Design review of an antibody Fv against NrdI

The binder covered a surface of Bifidobacterium animalis subsp. lactis NrdI made up of two helices, the loop and strand between them, and the neighbouring ends of the chain. Its heavy chain lay across the helices and the connecting stretch, while its light chain met the N terminus and the C-terminal tail.

Target sequence: MSAVVYFSSASRNTERFVEHCDFPSCGVNVFRIPLQPNAAPLNVREPYIIIVPTYGGGDARKAVPPQVKRFLNDPANREWIRGVIASGNTNFGEAYAAAGPIISRKCHVPLMYRFELMGTREDVHAVREGVRRFFSDTPTD

Starting design: VH: QVQLVQSGAEVKKPGSSVKVSCKASGYTFTNYSISWVRQAPGQGLEWIGGIFTESDSTNYNAKFQGRVTITVDKSTTTAYMELSSLRSEDTAVYFCARGNHDFKQKETFVWGQGTTVTVSS VL: DIQMTQSPSSLSASVGDRVTITCKASQSIYKKLAWYQQKPGKAPKFLIYAASNLDSGVPDRFSGSGSGTDFTLTISSLQPEDFATYFCQQLYKFPRTFGQGTKLEIK

Backbone model:
Amino acid sequence: MSAVVYFSSASRNTERFVEHCDFPSCGVNVFRIPLQPNAAPLNVREPYIIIVPTYGGGDARKAVPPQVKRFLNDPANREWIRGVIASGNTNFGEAYAAAGPIISRKCHVPLMYRFELMGTREDVHAVREGVRRFFSDTPTD
Amino acid sequence: QVQLVQSGAEVKKPGSSVKVSCKASGYTFTNYSISWVRQAPGQGLEWIGGIFTESDSTNYNAKFQGRVTITVDKSTTTAYMELSSLRSEDTAVYFCARGNHDFKQKETFVWGQGTTVTVSS
Amino acid sequence: DIQMTQSPSSLSASVGDRVTITCKASQSIYKKLAWYQQKPGKAPKFLIYAASNLDSGVPDRFSGSGSGTDFTLTISSLQPEDFATYFCQQLYKFPRTFGQGTKLEIK
């Protein structure tokens, strides 16, 4: 089994992006990290790629949402991560999608993709195909 | 043309360090990872570690943890592997190799020519 | 760590023979497997990615198959230049482990 784990703020931009990717049609499970800080913790025990927004308005110290930090600070969740996909705002220059490089460095996984805000149709296609190829045992093209 | 060109052969004494360079050209350096692999005389390939060039995130084989440091210089498109506390069993050919890590590229590998490191008293 | 086990460790064959080399992973790696060819004194040469896709310029007598844990490399009709050592490598998880190699020799 394989999965996408995502976090989405109250804006729901990341949630809509993930919905458009339609990972279940590729046989990839989808799990949402709870928005509420006191919600029961999410436990994932299968290989996953994480998709996260960047917080902090350009401040790298605040870039990773607290809910994502809590999820990844659990070693039992962290051992299953295979990569990170991050969204951000290009107006912040080097801080653009900074949650991606931070998670990549701390979890020792690749930053697989970056996109702005809620992403374009091209971003949805690229991420859907990238995740499918990563977890697929079917020949491509 | 994609190329990885490594620094020249090294002869080292036990207990010293070696730093091997790997100059990349012919592609966008930050779109790919760099791995380091060694091969002792008459032996197979052994993965030492690698680096994601965009994030500077590293992975090391536990066998080398604490003795190896992999870095990149994005401005010169050069990767480095430094191995410290050298022993005679570290005598090997050391290769750098380019690999993929994002969704935009097919999985491919390109190898450097190798750097012979000899550790002897 | 994911252990990669190649069989056989060595193989003698004649020009024109069909040979099959196997590689077994200790856990599923999906299709995240590469094959390399190495001649003495040379760097490895990339042959196959994603278990079955030939790299550019690799002759079509080479083919790869498998997914999950069991993989094969097949050379349909050996040529003199194919005598080399072959390695598989898993690209699914860190550390990126290699099989121990298969030496293919002239009979």

All structures and outcomes here came from computational prediction, and no binding was measured. Numbering is sequential along each chain and follows no antibody scheme. Binder residues are marked heavy-chain or light-chain, and unmarked residues belong to the target. Each step changed the incumbent, meaning the best design up to that point.

Step 1. Heavy-chain K104M replaced a CDR-H3 lysine that rested against target Y113. With this change, the complex was predicted to be far less stable, and the starting design remained the incumbent. The variant had no reliable pose, so its contacts could not explain the drop.

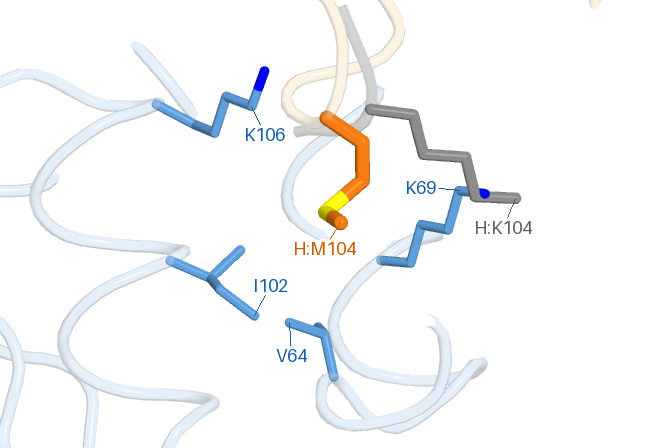
Heavy-chain K104M, with the old binder laid onto the new pose, is shown with the old side chain gray, the new one orange, and target V64, K69, I102 and K106 blue. These views use one predicted model apiece and draw its polar contacts as dashes; the description keeps to bonds found in a majority of the models.

Step 2. Heavy-chain F52I removed a ring from target V109 and P110, and light-chain K31F replaced a lysine lying against D137 and T138. Incorporating both reduced predicted affinity, and neither was kept. The binder could not be placed with confidence. Losing aromatic packing on a proline or a positive charge beside an aspartate might have been responsible, but the two were not separated.

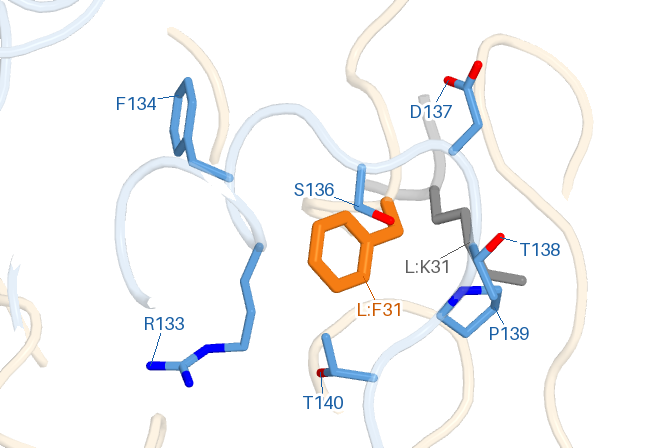
Light-chain K31F is shown with the target tail around D137 and T138.

Step 3. Heavy-chain N59Q lengthened a CDR-H2 residue that touched target H108 and hydrogen-bonded to its backbone. This binder underperformed the incumbent in the prediction and was dropped. No dependable pose emerged, though an extra methylene could plausibly have carried the amide out of bonding position.

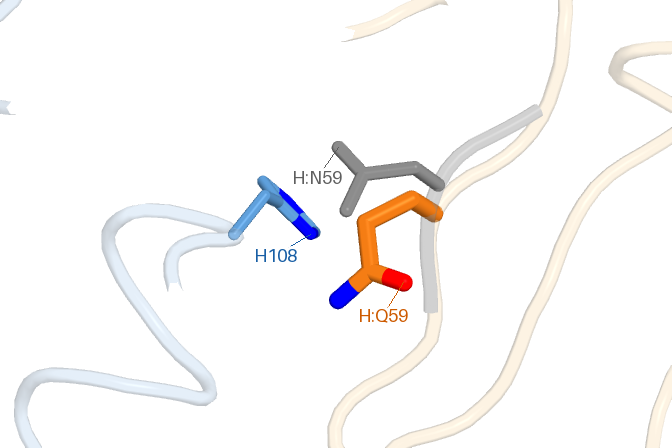
Heavy-chain N59Q is shown with target H108.

Step 4. Light-chain K31R exchanged the CDR-L1 lysine on target D137 and T138 for another basic residue. This variant was predicted to bind better and became the incumbent. The arginine lay along the tail from S136 through P139. Its longer reach and flat guanidinium probably covered more of the tail while keeping a positive charge near D137.

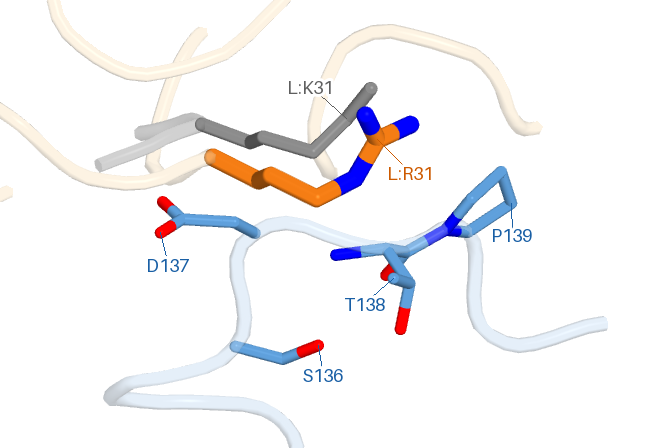
Light-chain K31R is shown with target S136, D137, T138 and P139.

Step 5. Heavy-chain T53I/S57A changed two CDR-H2 residues: a threonine with no persistent target contact, and a serine that touched R105 and hydrogen-bonded to the S104 backbone. Predicted affinity turned out far higher, and both changes were carried forward. The isoleucine also lacked a persistent contact, and the alanine kept only the packing on R105. These contacts did not explain the gain. A more favorable loop shape was one possibility, with neither change separately creditable.

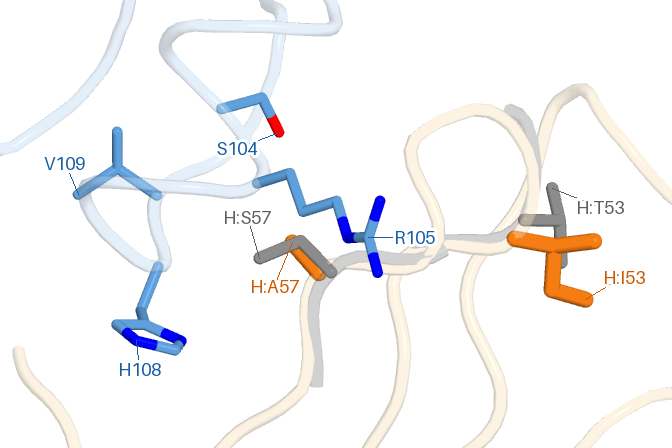
Heavy-chain T53I/S57A is shown with target S104, R105, H108 and V109.

Step 6. Heavy-chain S55T altered a serine that touched target P101 and hydrogen-bonded to S104. Light-chain Y92F altered a tyrosine that lay against P47, R82 and F134 and hydrogen-bonded to R82. Afterwards the modelled binder held on about as tightly as the incumbent, which stayed. The threonine added packing on S104 and L111 and a bond from its backbone to R105, while the phenylalanine reached F135. Losing the R82 bond, and one from heavy-chain H101 to the L111 backbone, may have offset these gains.

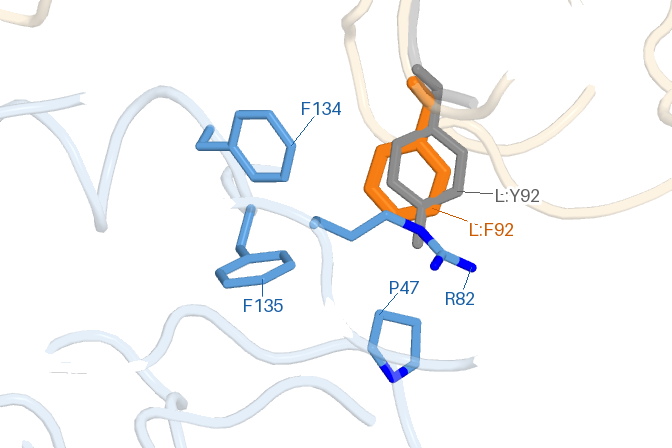
Light-chain Y92F is shown with target P47, R82, F134 and F135.

Step 7. Heavy-chain E54W/S55Q replaced the glutamate salt-bridged to target R114 and the serine on P101 and S104. With this pair, the complex was predicted to be about as stable as before, so the incumbent stood. The tryptophan covered P101, L111 and R114, and the glutamine hydrogen-bonded to the L111 backbone, which heavy-chain H101 no longer did. Broader packing seemed roughly to repay the lost salt bridge.

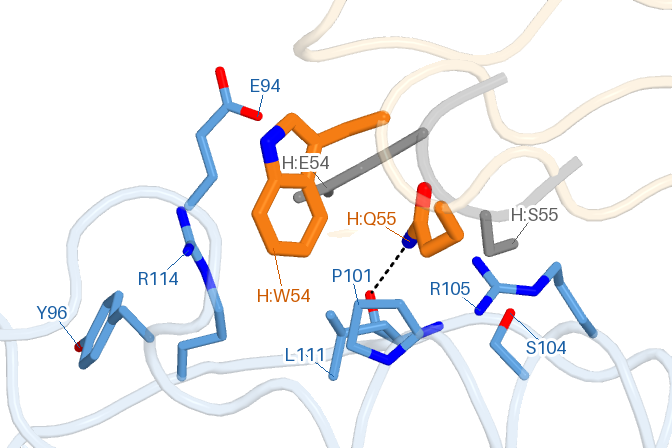
Heavy-chain E54W/S55Q is shown with target P101, S104, R105, L111 and R114.

Step 8. Heavy-chain H101W replaced the histidine that touched target P110 and bonded to the L111 backbone, and light-chain Y92I replaced the tyrosine on P47, R82 and F134. Incorporating them lowered computed affinity, and both were discarded. The tryptophan touched P110 and L111 without the hydrogen bond. The isoleucine kept F134 and bonded to R82 through its backbone, but no longer reached P47. Either the bulkier heavy-chain ring or the missing light-chain ring could have been the cost.

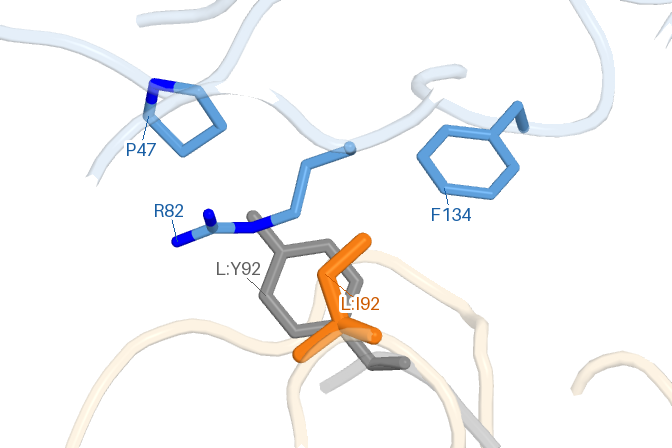
Light-chain Y92I is shown with target P47, R82 and F134.

Step 9. Light-chain Y92F/K93G changed that same CDR-L3 tyrosine and the adjacent lysine, which pressed against the positively charged target R82. This binder slightly outbound the incumbent in the prediction and replaced it. The phenylalanine gave up the R82 hydrogen bond and added F135, the glycine made no lasting contact, and CDR-H2 gained contacts with S104, R105 and H108. Relief of charge repulsion was a plausible reason, although the glycine was never tested alone.

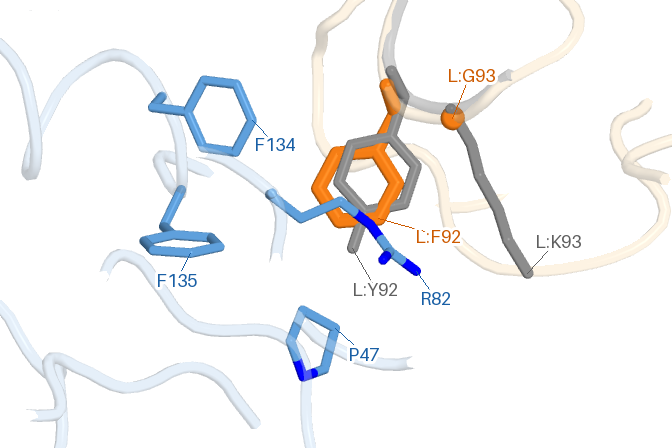
Light-chain Y92F/K93G is shown with target P47, R82, F134 and F135.

Step 10. Heavy-chain F52D replaced the ring on target V109 and P110. Light-chain Y30W enlarged a tyrosine that touched S2 and F135 and bonded to the M1 backbone. The variant was predicted to bind about the same and was not adopted. The aspartate only grazed L111, and heavy-chain S55 lost its contacts. The tryptophan spread over M1, S2, P47, F135 and S136 and bonded to the F135 backbone, so a gain on one chain may have masked a loss on the other.

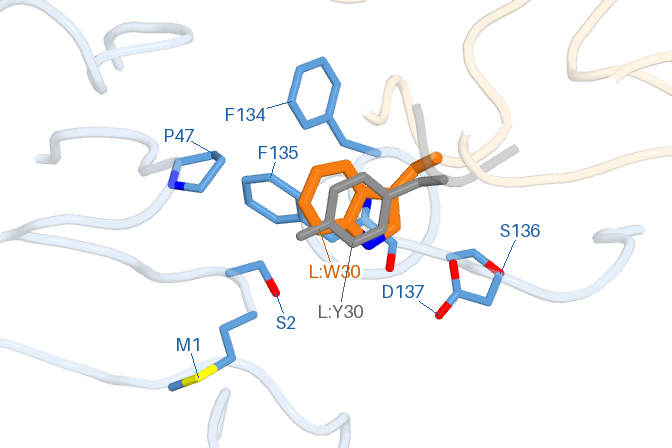
Light-chain Y30W is shown with target M1, S2, P47, F135 and S136.

Step 11. Light-chain Y30F/R31N changed the tyrosine bonded to target M1 and the arginine that followed the tail and bonded to the T138 backbone. Computed affinity turned out essentially unchanged, and the incumbent stayed. The phenylalanine touched S2, F135 and S136, while the asparagine held only S136, pairing with it backbone to backbone. New contacts from heavy-chain Q105 to R133 and D141 may have made up for the shorter reach.

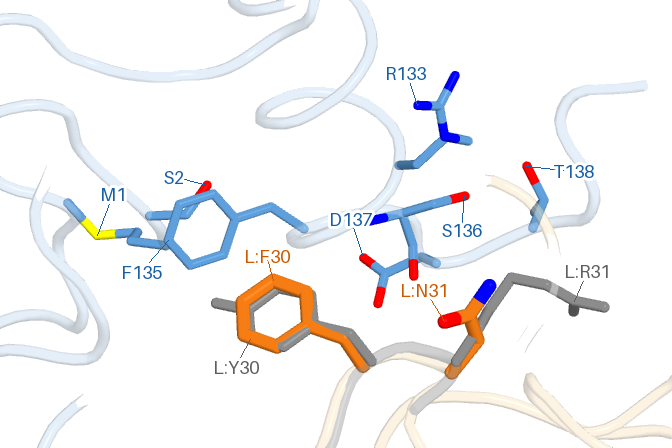
Light-chain Y30F/R31N is shown with target M1, S2 and F135 through T138.

Step 12. Heavy-chain K104M replaced the lysine on target Y113, and light-chain R31L replaced the arginine along the tail. Afterwards the binder was expected to hold on about as tightly as the incumbent, which was retained. The methionine lay against A126, E129 and G130 with its backbone bonded to R133, and the leucine covered S136, D137 and P139. The contrast with step 1 suggested that the methionine's effect depended on the surrounding sequence.

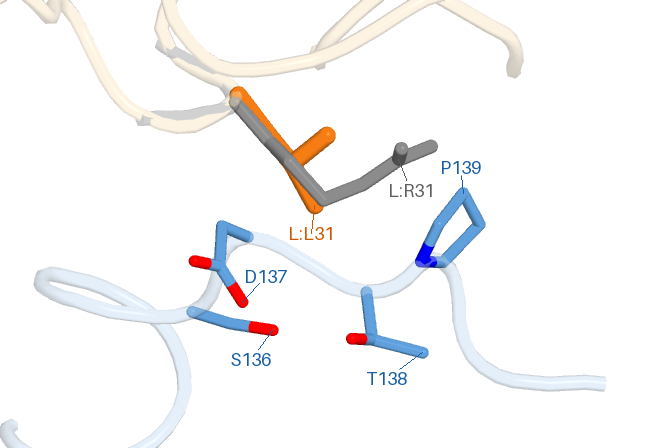
Light-chain R31L is shown with target S136, D137, T138 and P139.

Step 13. Heavy-chain S55T added a methyl to the serine contacting target P101, S104 and R105, and light-chain K32N shortened a lysine resting on F134. With both, the complex was predicted to be slightly more stable, and this design became the incumbent. The threonine kept the hydrogen bonds and added packing on S104 and L111, while the asparagine gained a bond to the F134 backbone. Either could have helped, though the threonine had brought no net gain with a different partner in step 6.

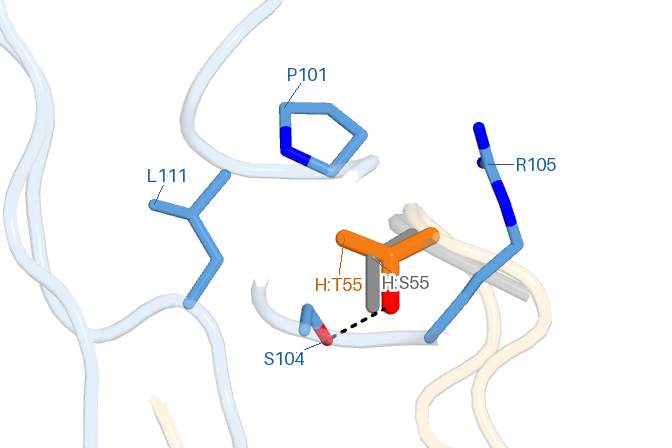
Heavy-chain S55T is shown with target P101, S104, R105 and L111.

Step 14. Light-chain S52L enlarged a CDR-L2 serine that scarcely reached target P139. Incorporating it did not appreciably alter predicted affinity, and it was left out. The leucine settled against P139, but light-chain R31 lost its packing on S136 and D137 and came near the like-charged R132, perhaps cancelling the benefit.

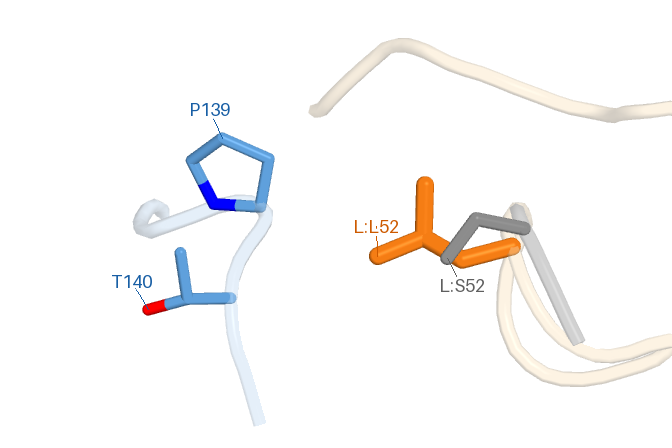
Light-chain S52L is shown with target P139 and T140.

Step 15. Heavy-chain T55I and light-chain Y30F removed the hydroxyls from residues hydrogen-bonded to target S104 and the M1 backbone, respectively. This binder matched the incumbent in the prediction and did not displace it. The isoleucine kept P101 and L111, and the phenylalanine touched S2, F135 and S136. Both bonds appeared dispensable, possibly because light-chain R31 and light-chain N53 formed new ones to the tail backbone.

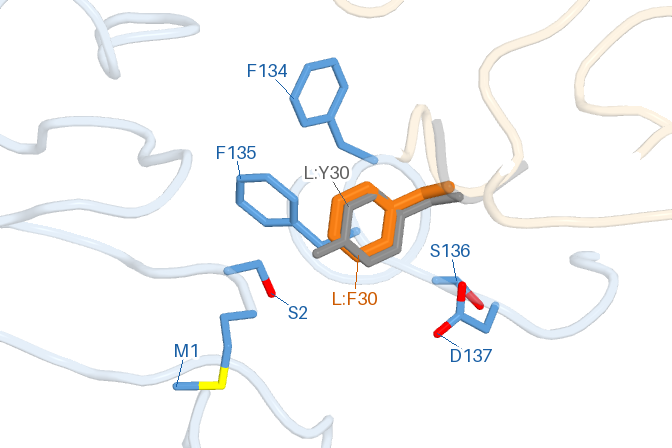
Light-chain Y30F is shown with target M1, S2, F135 and S136.

Step 16. Heavy-chain F103M replaced a CDR-H3 ring seated among target M112, Y113, V127, G130 and V131, and light-chain S52Y replaced the serine near P139. The variant was predicted to bind worse and was rejected. The methionine kept the backbone pairing with M112 and reached I85 but lost Y113 and V127. The tyrosine lay on P139, and light-chain R31 again approached R132. A flexible chain probably filled the hydrophobic pocket less well than a ring, although the tyrosine may have shared the cost.

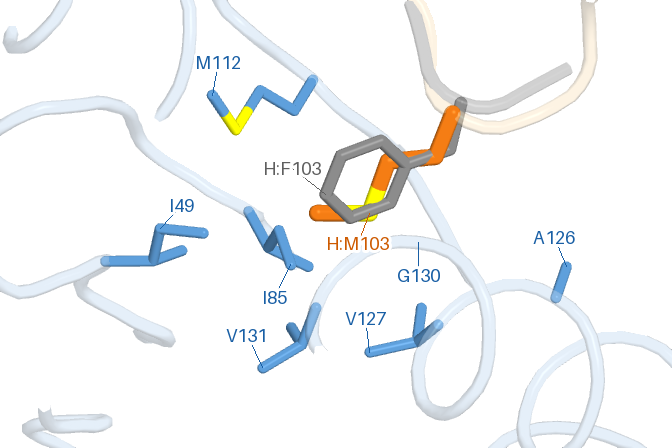
Heavy-chain F103M is shown with target I85, M112, V127, G130 and V131.

The best design was that of step 13, carrying heavy-chain T53I/S55T/S57A and light-chain K31R/K32N/Y92F/K93G. It was predicted to bind far better than the starting design, and its interface was modelled with confidence.

Final design: VH: QVQLVQSGAEVKKPGSSVKVSCKASGYTFTNYSISWVRQAPGQGLEWIGGIFIETDATNYNAKFQGRVTITVDKSTTTAYMELSSLRSEDTAVYFCARGNHDFKQKETFVWGQGTTVTVSS VL: DIQMTQSPSSLSASVGDRVTITCKASQSIYRNLAWYQQKPGKAPKFLIYAASNLDSGVPDRFSGSGSGTDFTLTISSLQPEDFATYFCQQLFGFPRTFGQGTKLEIK

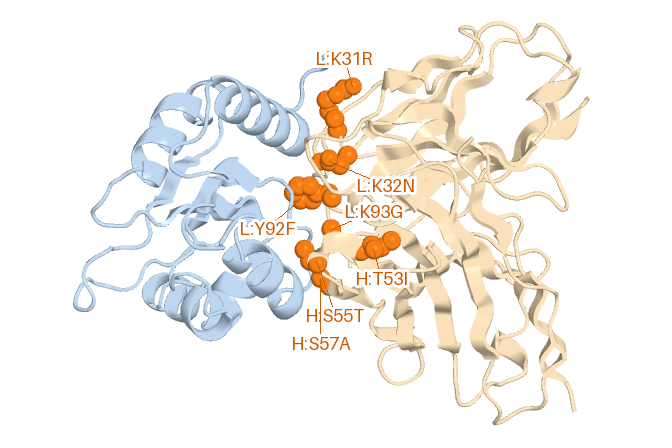
The final complex is shown with the target pale blue, the binder pale orange, and the side chains that differ from the start as orange spheres.

On the heavy chain, the predictions favored an aromatic ring, heavy-chain F103, in the pocket around target M112, V127 and V131. They also favored hydrogen bonds to the target's exposed loop backbone from heavy-chain N59 and heavy-chain H101. The largest gain came from heavy-chain T53I/S57A together, with the small alanine facing R105. Heavy-chain position 55 accepted several uncharged side chains, with threonine offering both packing and a hydrogen bond. Heavy-chain F52 and heavy-chain E54 were replaced without loss only alongside changes that added contacts.

On the light chain, the predictions favored aromatic rings at positions 30 and 92 near target F135, and arginine at position 31 along the tail, although asparagine and leucine were tolerated there in paired changes. With weaker support, they favored light-chain N32 against the F134 backbone and no positive charge at light-chain position 93 beside R82. Extra bulk at light-chain position 52 brought no benefit. The changes to avoid were heavy-chain N59Q, heavy-chain K104M on its own and, on the evidence of paired changes, removal of the ring at heavy-chain position 103 or light-chain position 92.